# Reading a nanobody interface: side-chain changes against a PEP-utilising enzyme mobile domain

The target was a PEP-utilising enzyme mobile domain-containing protein from Arachnida, and the sequence used may represent one domain of it.

Target sequence: MAPGSMMRGTPVCAGQVKAPVCVVTTLEDADQIQQGDILVTYATDVGWSPYFPLLGGIVTELGGLISHGAVIAREFGLPSIVGVHGATRQFQSGQIVLLDGSQGTIGLAVAE

Starting nanobody (VHH) sequence: EVQLLESGGGEVQPGGSLRLSCAASGFTISDHYMSWYRQAPGKQREWVSTISYNGSTYLAESVKGRFTISRDNAKNTLYLQMSSLRAEDTAVYYCAALVYDYFEGSNLLYWGQGTLVTVKP

This is the structural model for those sequences.
Amino acid sequence: MAPGSMMRGTPVCAGQVKAPVCVVTTLEDADQIQQGDILVTYATDVGWSPYFPLLGGIVTELGGLISHGAVIAREFGLPSIVGVHGATRQFQSGQIVLLDGSQGTIGLAVAE
Amino acid sequence: EVQLLESGGGEVQPGGSLRLSCAASGFTISDHYMSWYRQAPGKQREWVSTISYNGSTYLAESVKGRFTISRDNAKNTLYLQMSSLRAEDTAVYYCAALVYDYFEGSNLLYWGQGTLVTVKP
């Protein structure tokens, strides 16, 4: 898949957000998350709980409609998609993306 | 109103250096994510670098070790220091800002007009 191409997953919480991604694949690196970031990771669990209030959106490679990440995204009202295989390799932290939790897509924000 | 004005582009030889500037008005750059993008002829615009409001910096893999993003908050100006330039760095370089728009109720991505960098063969 070409860099910057739109990726698709399973919608789990509606909404659109334009914000930087933060690609964090281990909880030890989660301190780099800044307010409003879209988290891109493999999956989440209870150890990620301190970071959810910071997020503007969540994208996971794994999980489905009832996964931990999907449930938490709905509780916080965060635009979210799951099952986006390869997302942690496709995106780099600091890239500005449009996450569409309604349509199930995430792509780099480019000239508008 | 938000405005971004890039400058500093030009022609250089391979291995050369340039510093791009982006003068910002209508907002305070230190309160926002600021980015550089570039677009080569016939290609899609691609991300180059971002500096966050807390000063953290991010670079595309293709420019790591060669480019540095920085800012001067007193001048409200974003910079891109480019070194070890290669032919594939030839592009129009754009400054971009992610700014919350009160009337739209959402973040908008604002763009400058761009500055051309040409690395001669």

Residues are numbered sequentially along each chain, not by an antibody scheme. The site on the target combined strand residues (Lys18 to Pro20 and Gly94 to Ile96) with helical Asp31 and Gln32. Loops supplied Gln34, Gln35, Asp37, Gln92, Ser93, Ala109 and Val110. The nanobody met this glutamine-rich surface with its three binding loops, CDR1 to CDR3, and part of its framework.

Every structure, and every verdict on whether a change helped, hurt or maintained binding, was computed rather than measured. Each trial altered the baseline, meaning the best design so far, and was compared with it.

## CDR2 against target Gly94 and Gln34

Trial 1 made the change T50H in CDR2, and it scored far below the baseline. The binder's Thr50 had rested against target Gly94 and hydrogen-bonded to its backbone. Glycine has no side chain, so a short polar residue can come close enough to reach its main chain. The histidine variant could not be placed on the target with confidence, but a reasonable inference is that its ring was too bulky for so close an approach.

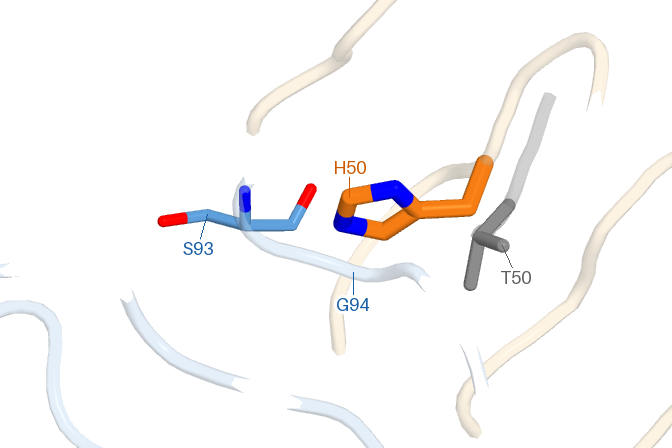
T50H is shown beside target Ser93 and Gly94, with the old side chain in gray, the new one in orange and the target's residues in blue. The close-ups each come from a single predicted structure, whose polar contacts are dashed; only those that persist from model to model count as bonds in the text.

In trial 2, the calculation strongly disfavored S52L, also in CDR2. The hydroxyl of binder Ser52 had formed a hydrogen bond with target Gln34, and no reliable complex emerged with leucine. Leucine is larger and offers a glutamine amide no polar partner, so both crowding and the missing bond may have contributed.

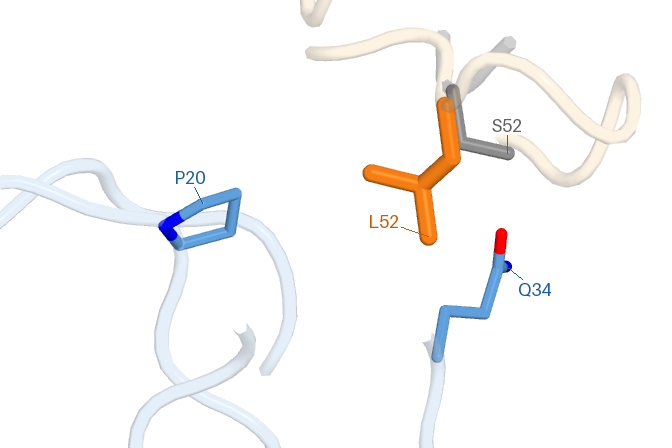
S52L is shown with target Pro20 and Gln34.

Y58L, the CDR2 change in trial 3, scored far below the baseline. Binder Tyr58 had lain against target Ser93 and Gly94 while hydrogen-bonding to Gln34. The variant's position on the target was uncertain. A flat aromatic ring can cover a stretch of small residues, and branched leucine probably could not reproduce that fit.

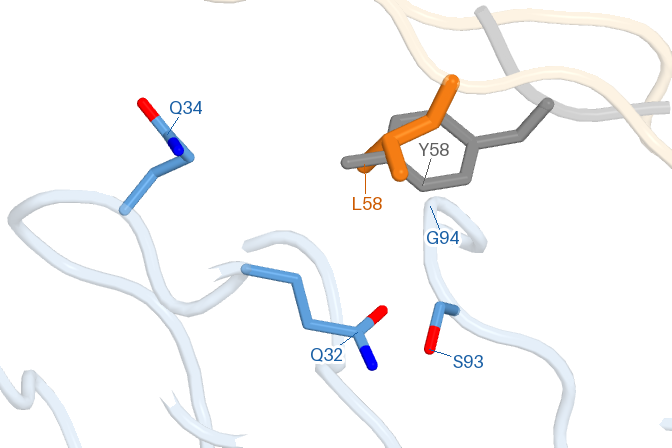
Y58L is shown with target Gln32, Gln34, Ser93 and Gly94.

## CDR3 along the target's strands

Trial 4 introduced L98M in CDR3 and was heavily disfavored by the calculation. Binder Leu98 had nestled against target Lys18, Pro20 and Ile96, where the proline ring and isoleucine offer a nonpolar surface. Methionine is also hydrophobic, yet it yielded no dependable model of the complex. This suggests that the patch needed leucine's compact, branched shape, which a longer and more flexible chain lacks.

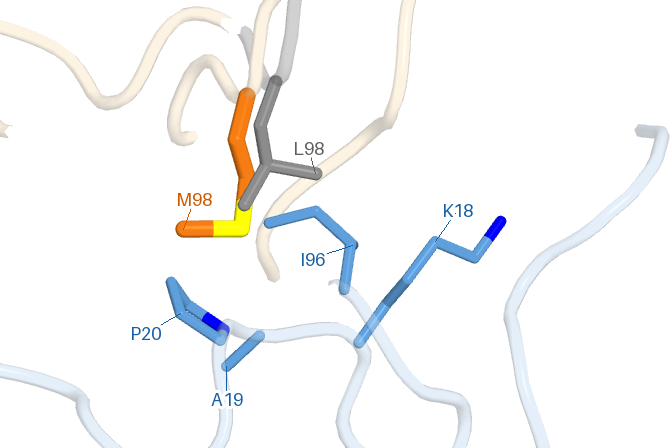
L98M is shown with target Lys18, Ala19, Pro20 and Ile96.

With N107E in CDR3, trial 5 scored far below the baseline. Binder Asn107 had hydrogen-bonded to the backbone of target Lys18, and the glutamate variant found no convincing placement. A nearby lysine can make an acidic residue look attractive, but the original partner here was the main chain. Asparagine can both donate and accept hydrogen bonds, whereas charged glutamate only accepts and reaches farther, so it may have been a poor match.

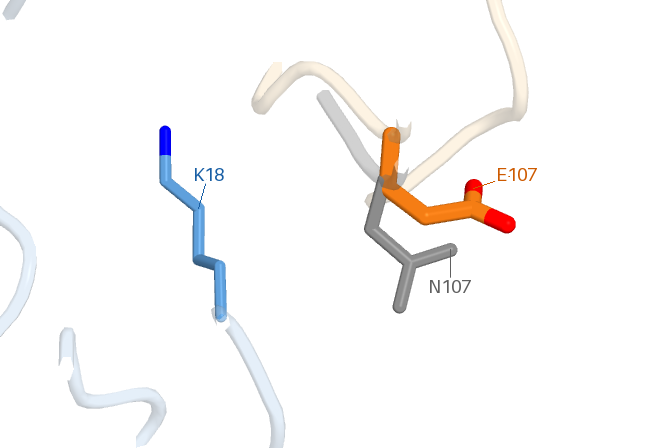
N107E is shown near target Lys18, with the variant laid onto the earlier design's pose.

## The three CDRs around target Pro20, Gln34 and Asp37

The calculation strongly disfavored Y33F, the CDR1 change in trial 6. Binder Tyr33 had set its ring against target Pro20 and made a hydrogen bond to Asp37. Phenylalanine keeps the ring and removes only the hydroxyl, yet the complex was no longer predicted with confidence. That points to the bond with the aspartate as an important part of tyrosine's role.

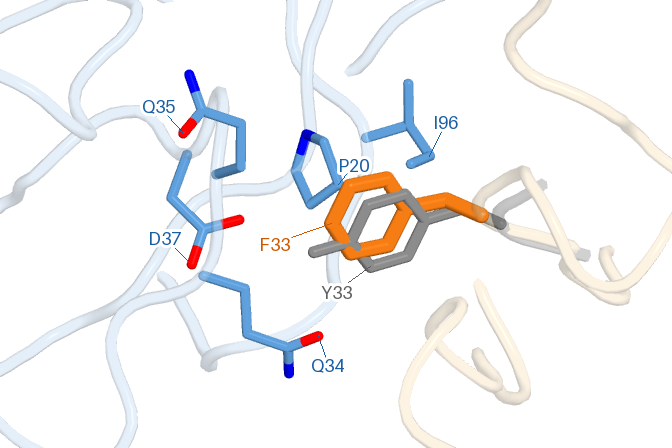
Y33F is shown with target Pro20, Gln34, Gln35, Asp37 and Ile96.

Trial 7, S52T in CDR2, scored far below the baseline. Threonine retains a hydroxyl like the one binder Ser52 offered to target Gln34, but no trustworthy arrangement showed it being used. Its extra methyl group may have crowded the site or turned the hydroxyl away. Keeping the functional group was not enough.

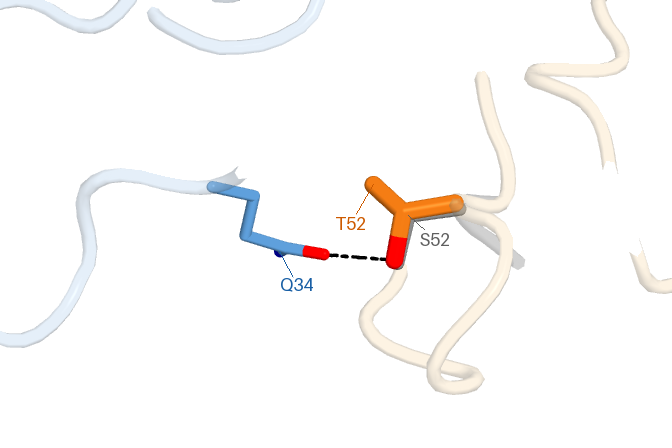
S52T is shown with target Gln34.

S52P, at the same position in trial 8, was sharply disfavored. Proline has no hydroxyl for target Gln34, and its ring restricts the backbone and removes the backbone NH. The variant's contacts could not be read reliably, so a distorted CDR2 is only a possible explanation.

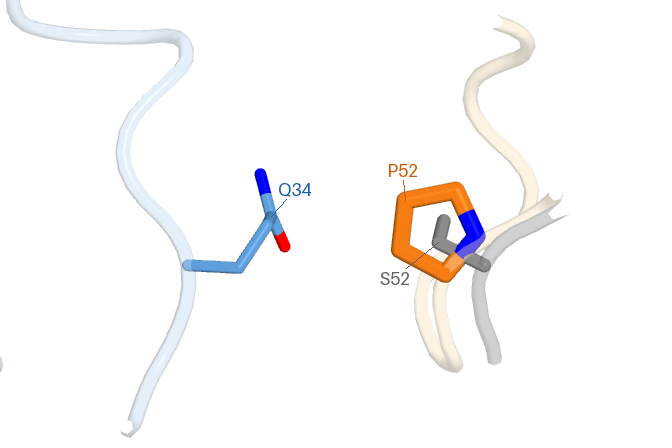
S52P is shown with target Gln34.

In trial 9, L98F in CDR3 scored far below the baseline. The fit of binder Leu98 against target Lys18, Pro20 and Ile96 gave way to an uncertain complex. Flexible methionine and rigid, bulky phenylalanine had now both fared badly, which strengthened the inference that shape mattered here beyond hydrophobicity.

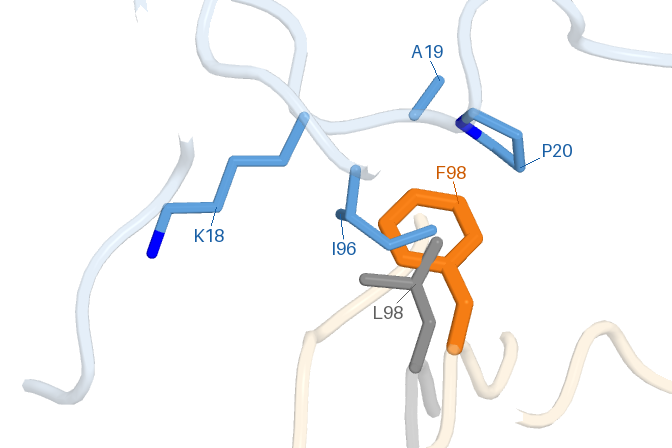
L98F is shown with target Lys18, Ala19, Pro20 and Ile96.

Trial 10 brought Y33S into CDR1, and the calculation disfavored it by a wide margin. Serine has a hydroxyl, but is probably too short to reach target Asp37 or cover Pro20 as tyrosine had. No credible binding arrangement was obtained. Read alongside Y33F, the result suggests that the position needed ring and hydroxyl together. The starting design remained the baseline.

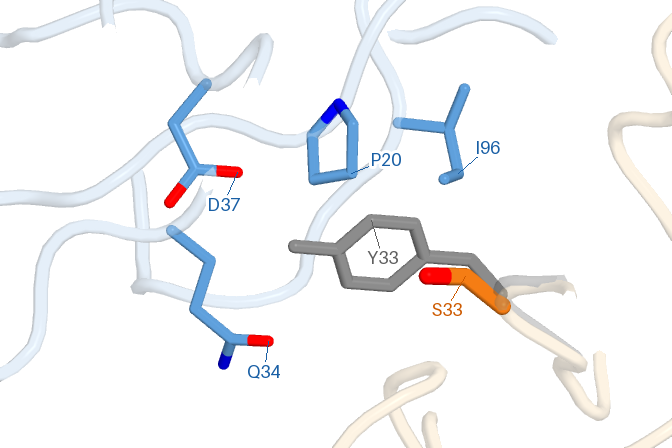
Y33S is shown with target Pro20, Gln34, Asp37 and Ile96, with the variant laid onto the earlier design's pose.

## CDR2 beside target Gln32, Gln35 and Ser93

Trial 11, S56R in CDR2, scored above the baseline and was carried forward. Binder Ser56 had only grazed target Gln34, whereas Arg56 lay against Gln32 in the target's helix. Arginine's long side chain can reach surface that serine cannot, so the change plausibly added contact while giving up little. The modelled interaction was packing, with no salt bridge to credit.

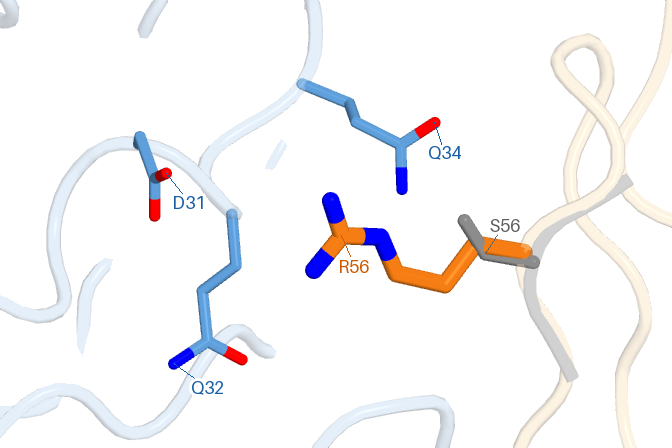
S56R is shown with target Asp31, Gln32 and Gln34.

In trial 12, the calculation strongly favored Y53R in CDR2, which joined S56R in the baseline. Binder Tyr53 had hydrogen-bonded to the backbone of target Gln35, and Arg53 did the same. Elsewhere, binder Tyr58 lost its hydrogen bond to target Gln34, and binder Leu98 lost contact with target Lys18. Arginine's flexible chain and hydrogen-donating tip may suit an exposed loop backbone, but the contacts did not explain so large a gain.

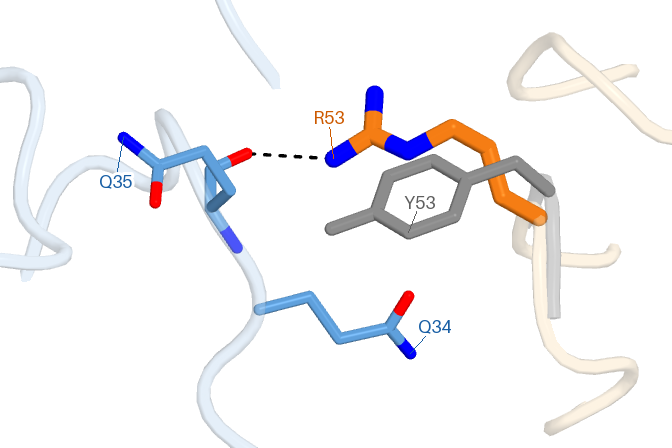
Y53R is shown with target Gln34 and Gln35.

Y58Q, the CDR2 change in trial 13, scored far below this new baseline. By then binder Tyr58 was lying against target Ser93 and Gly94 without its earlier hydrogen bond. Glutamine left the nanobody's placement unresolved. Since neither nonpolar leucine nor polar glutamine could stand in, the broad aromatic face was probably what counted.

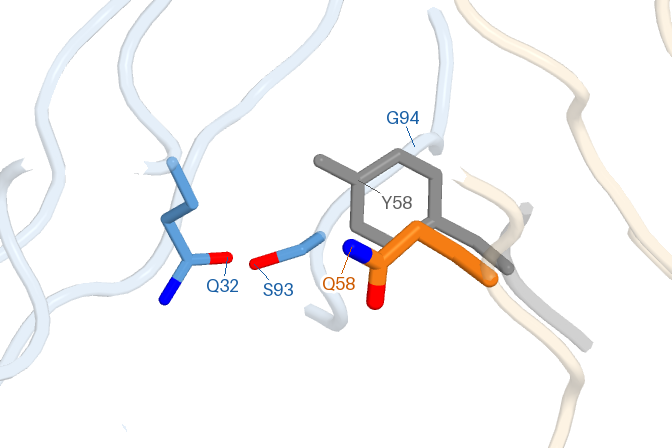
Y58Q is shown with target Gln32, Ser93 and Gly94.

## In and around the CDR3 and CDR2 contacts

Trial 14 made the change V99I in CDR3, which was favored by the calculation and kept alongside both arginines. Neither Val99 nor Ile99 of the binder made lasting contact with the target, so direct contacts did not account for the result. Isoleucine's extra carbon might have improved packing within the nanobody and steadied the loop next to its Leu98, though that is conjecture.

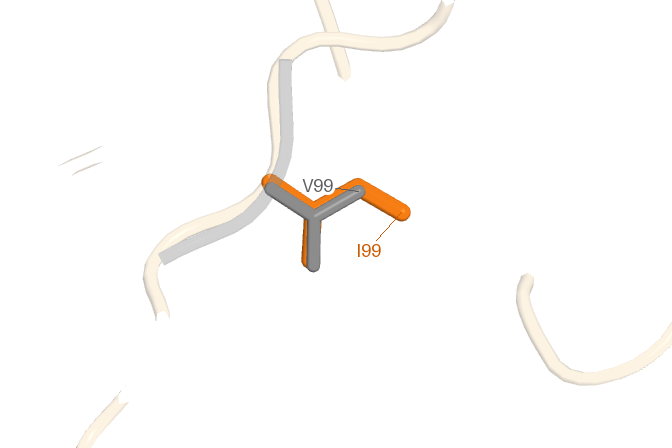
V99I is shown with no target residue close enough to be drawn.

With S52G in CDR2, trial 15 scored below the baseline. The hydrogen bond from binder Ser52 to target Gln34 disappeared, and glycine only brushed that residue. Other binder residues engaged it instead: Tyr33 came against it, and the backbones of Arg53 and Asn54 hydrogen-bonded to it. The setback was milder than those from leucine, threonine and proline, although they had faced an earlier baseline. Together, these variants suggest a tight space where losing the hydroxyl was costly and adding bulk was worse.

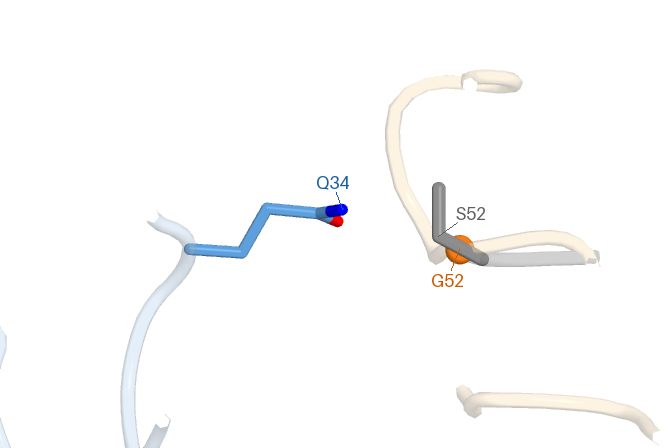
S52G is shown with target Gln34.

The calculation disfavored N107Y, the CDR3 change in trial 16. Where binder Asn107 had bonded to the backbone of target Lys18, Tyr107 did so through its own backbone. It also lay against target Ala19, Pro20 and Gly36 and hydrogen-bonded to the Gln35 backbone. In addition, binder Arg53 gained a hydrogen bond to target Gln34, and binder Tyr100 met target Gly36. These wider contacts did not explain the decline. Taken with N107E, it may mean that a small, neutral amide suited this stretch of backbone better than a longer or larger group.

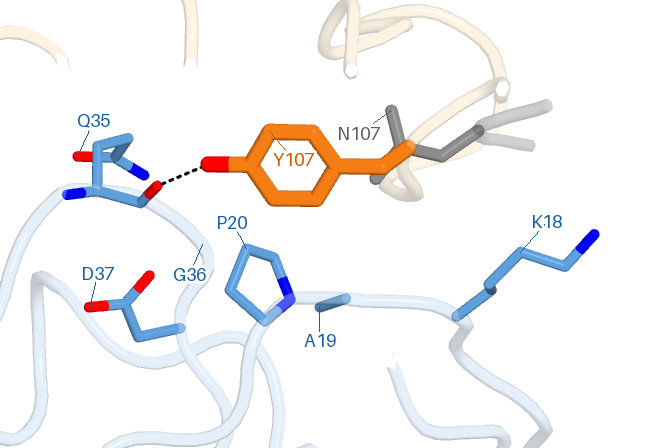
N107Y is shown with target Lys18, Ala19, Pro20, Gln35, Gly36 and Asp37.

Trial 17, L108Q in CDR3, scored about level with the baseline and was not carried forward. Binder Leu108 had no persistent contact with the target. Gln108 just skimmed target Lys18, and binder Asn107 gained some packing against that lysine. A nonpolar-to-polar swap with so little effect is consistent with a position at the margin of the interface.

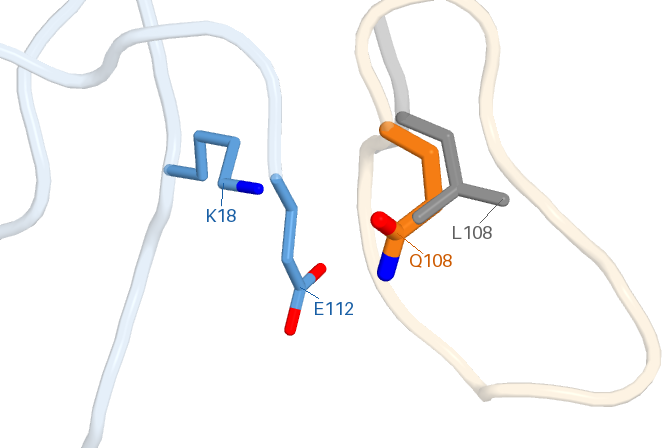
L108Q is shown with target Lys18 and Glu112.

## The whole interface

The best design overall carried S56R, Y53R and V99I. It scored far above the starting design, and its interface was predicted with confidence.

Final nanobody sequence: EVQLLESGGGEVQPGGSLRLSCAASGFTISDHYMSWYRQAPGKQREWVSTISRNGRTYLAESVKGRFTISRDNAKNTLYLQMSSLRAEDTAVYYCAALIYDYFEGSNLLYWGQGTLVTVKP

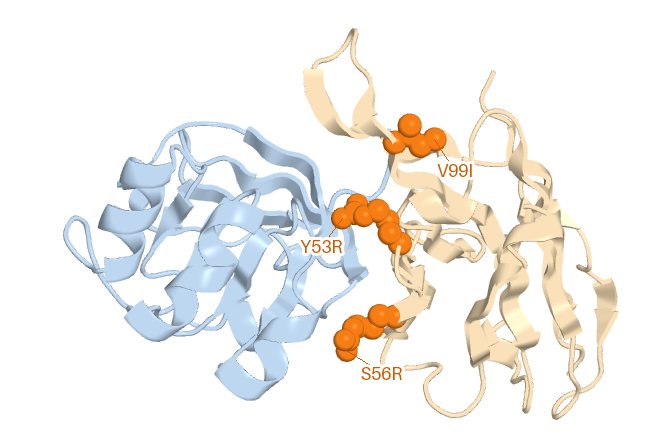
The final complex is shown with the target in pale blue, the binder in pale orange and the side chains that differ from the start as orange spheres.

## What this target wants from a binder

The predictions favored a closely fitted set of binder side chains. Tyr33 supplied a ring for target Pro20 and a hydroxyl for Asp37. Binder Tyr58 laid an aromatic face over target Ser93 and Gly94, while binder Leu98 brought a branched, nonpolar shape to target Pro20 and Ile96. Small polar residues were preferred at binder positions 50, 52 and 107: threonine for the backbone of target Gly94, serine for target Gln34 and asparagine for the backbone of target Lys18.

Around these, the predictions favored arginine at binder position 53, by the backbone of target Gln35, and at position 56, within reach of target Gln32. They also preferred isoleucine to valine at binder position 99, away from direct contact, and were indifferent between leucine and glutamine at 108. The binder's Trp47, Asn54, Leu59, Leu109 and Trp111 also touched the target in the final model, but were never varied, so their preferences remain unknown.

On the binder, the predictions argued against adding bulk at 50 or 52, removing the side chain at 52, giving up the ring at 58, or losing either ring or hydroxyl at 33. They likewise disfavored glutamate or tyrosine at 107 and methionine or phenylalanine at 98. At these positions, neither a chemically similar side chain nor a wider set of contacts was enough to preserve predicted binding.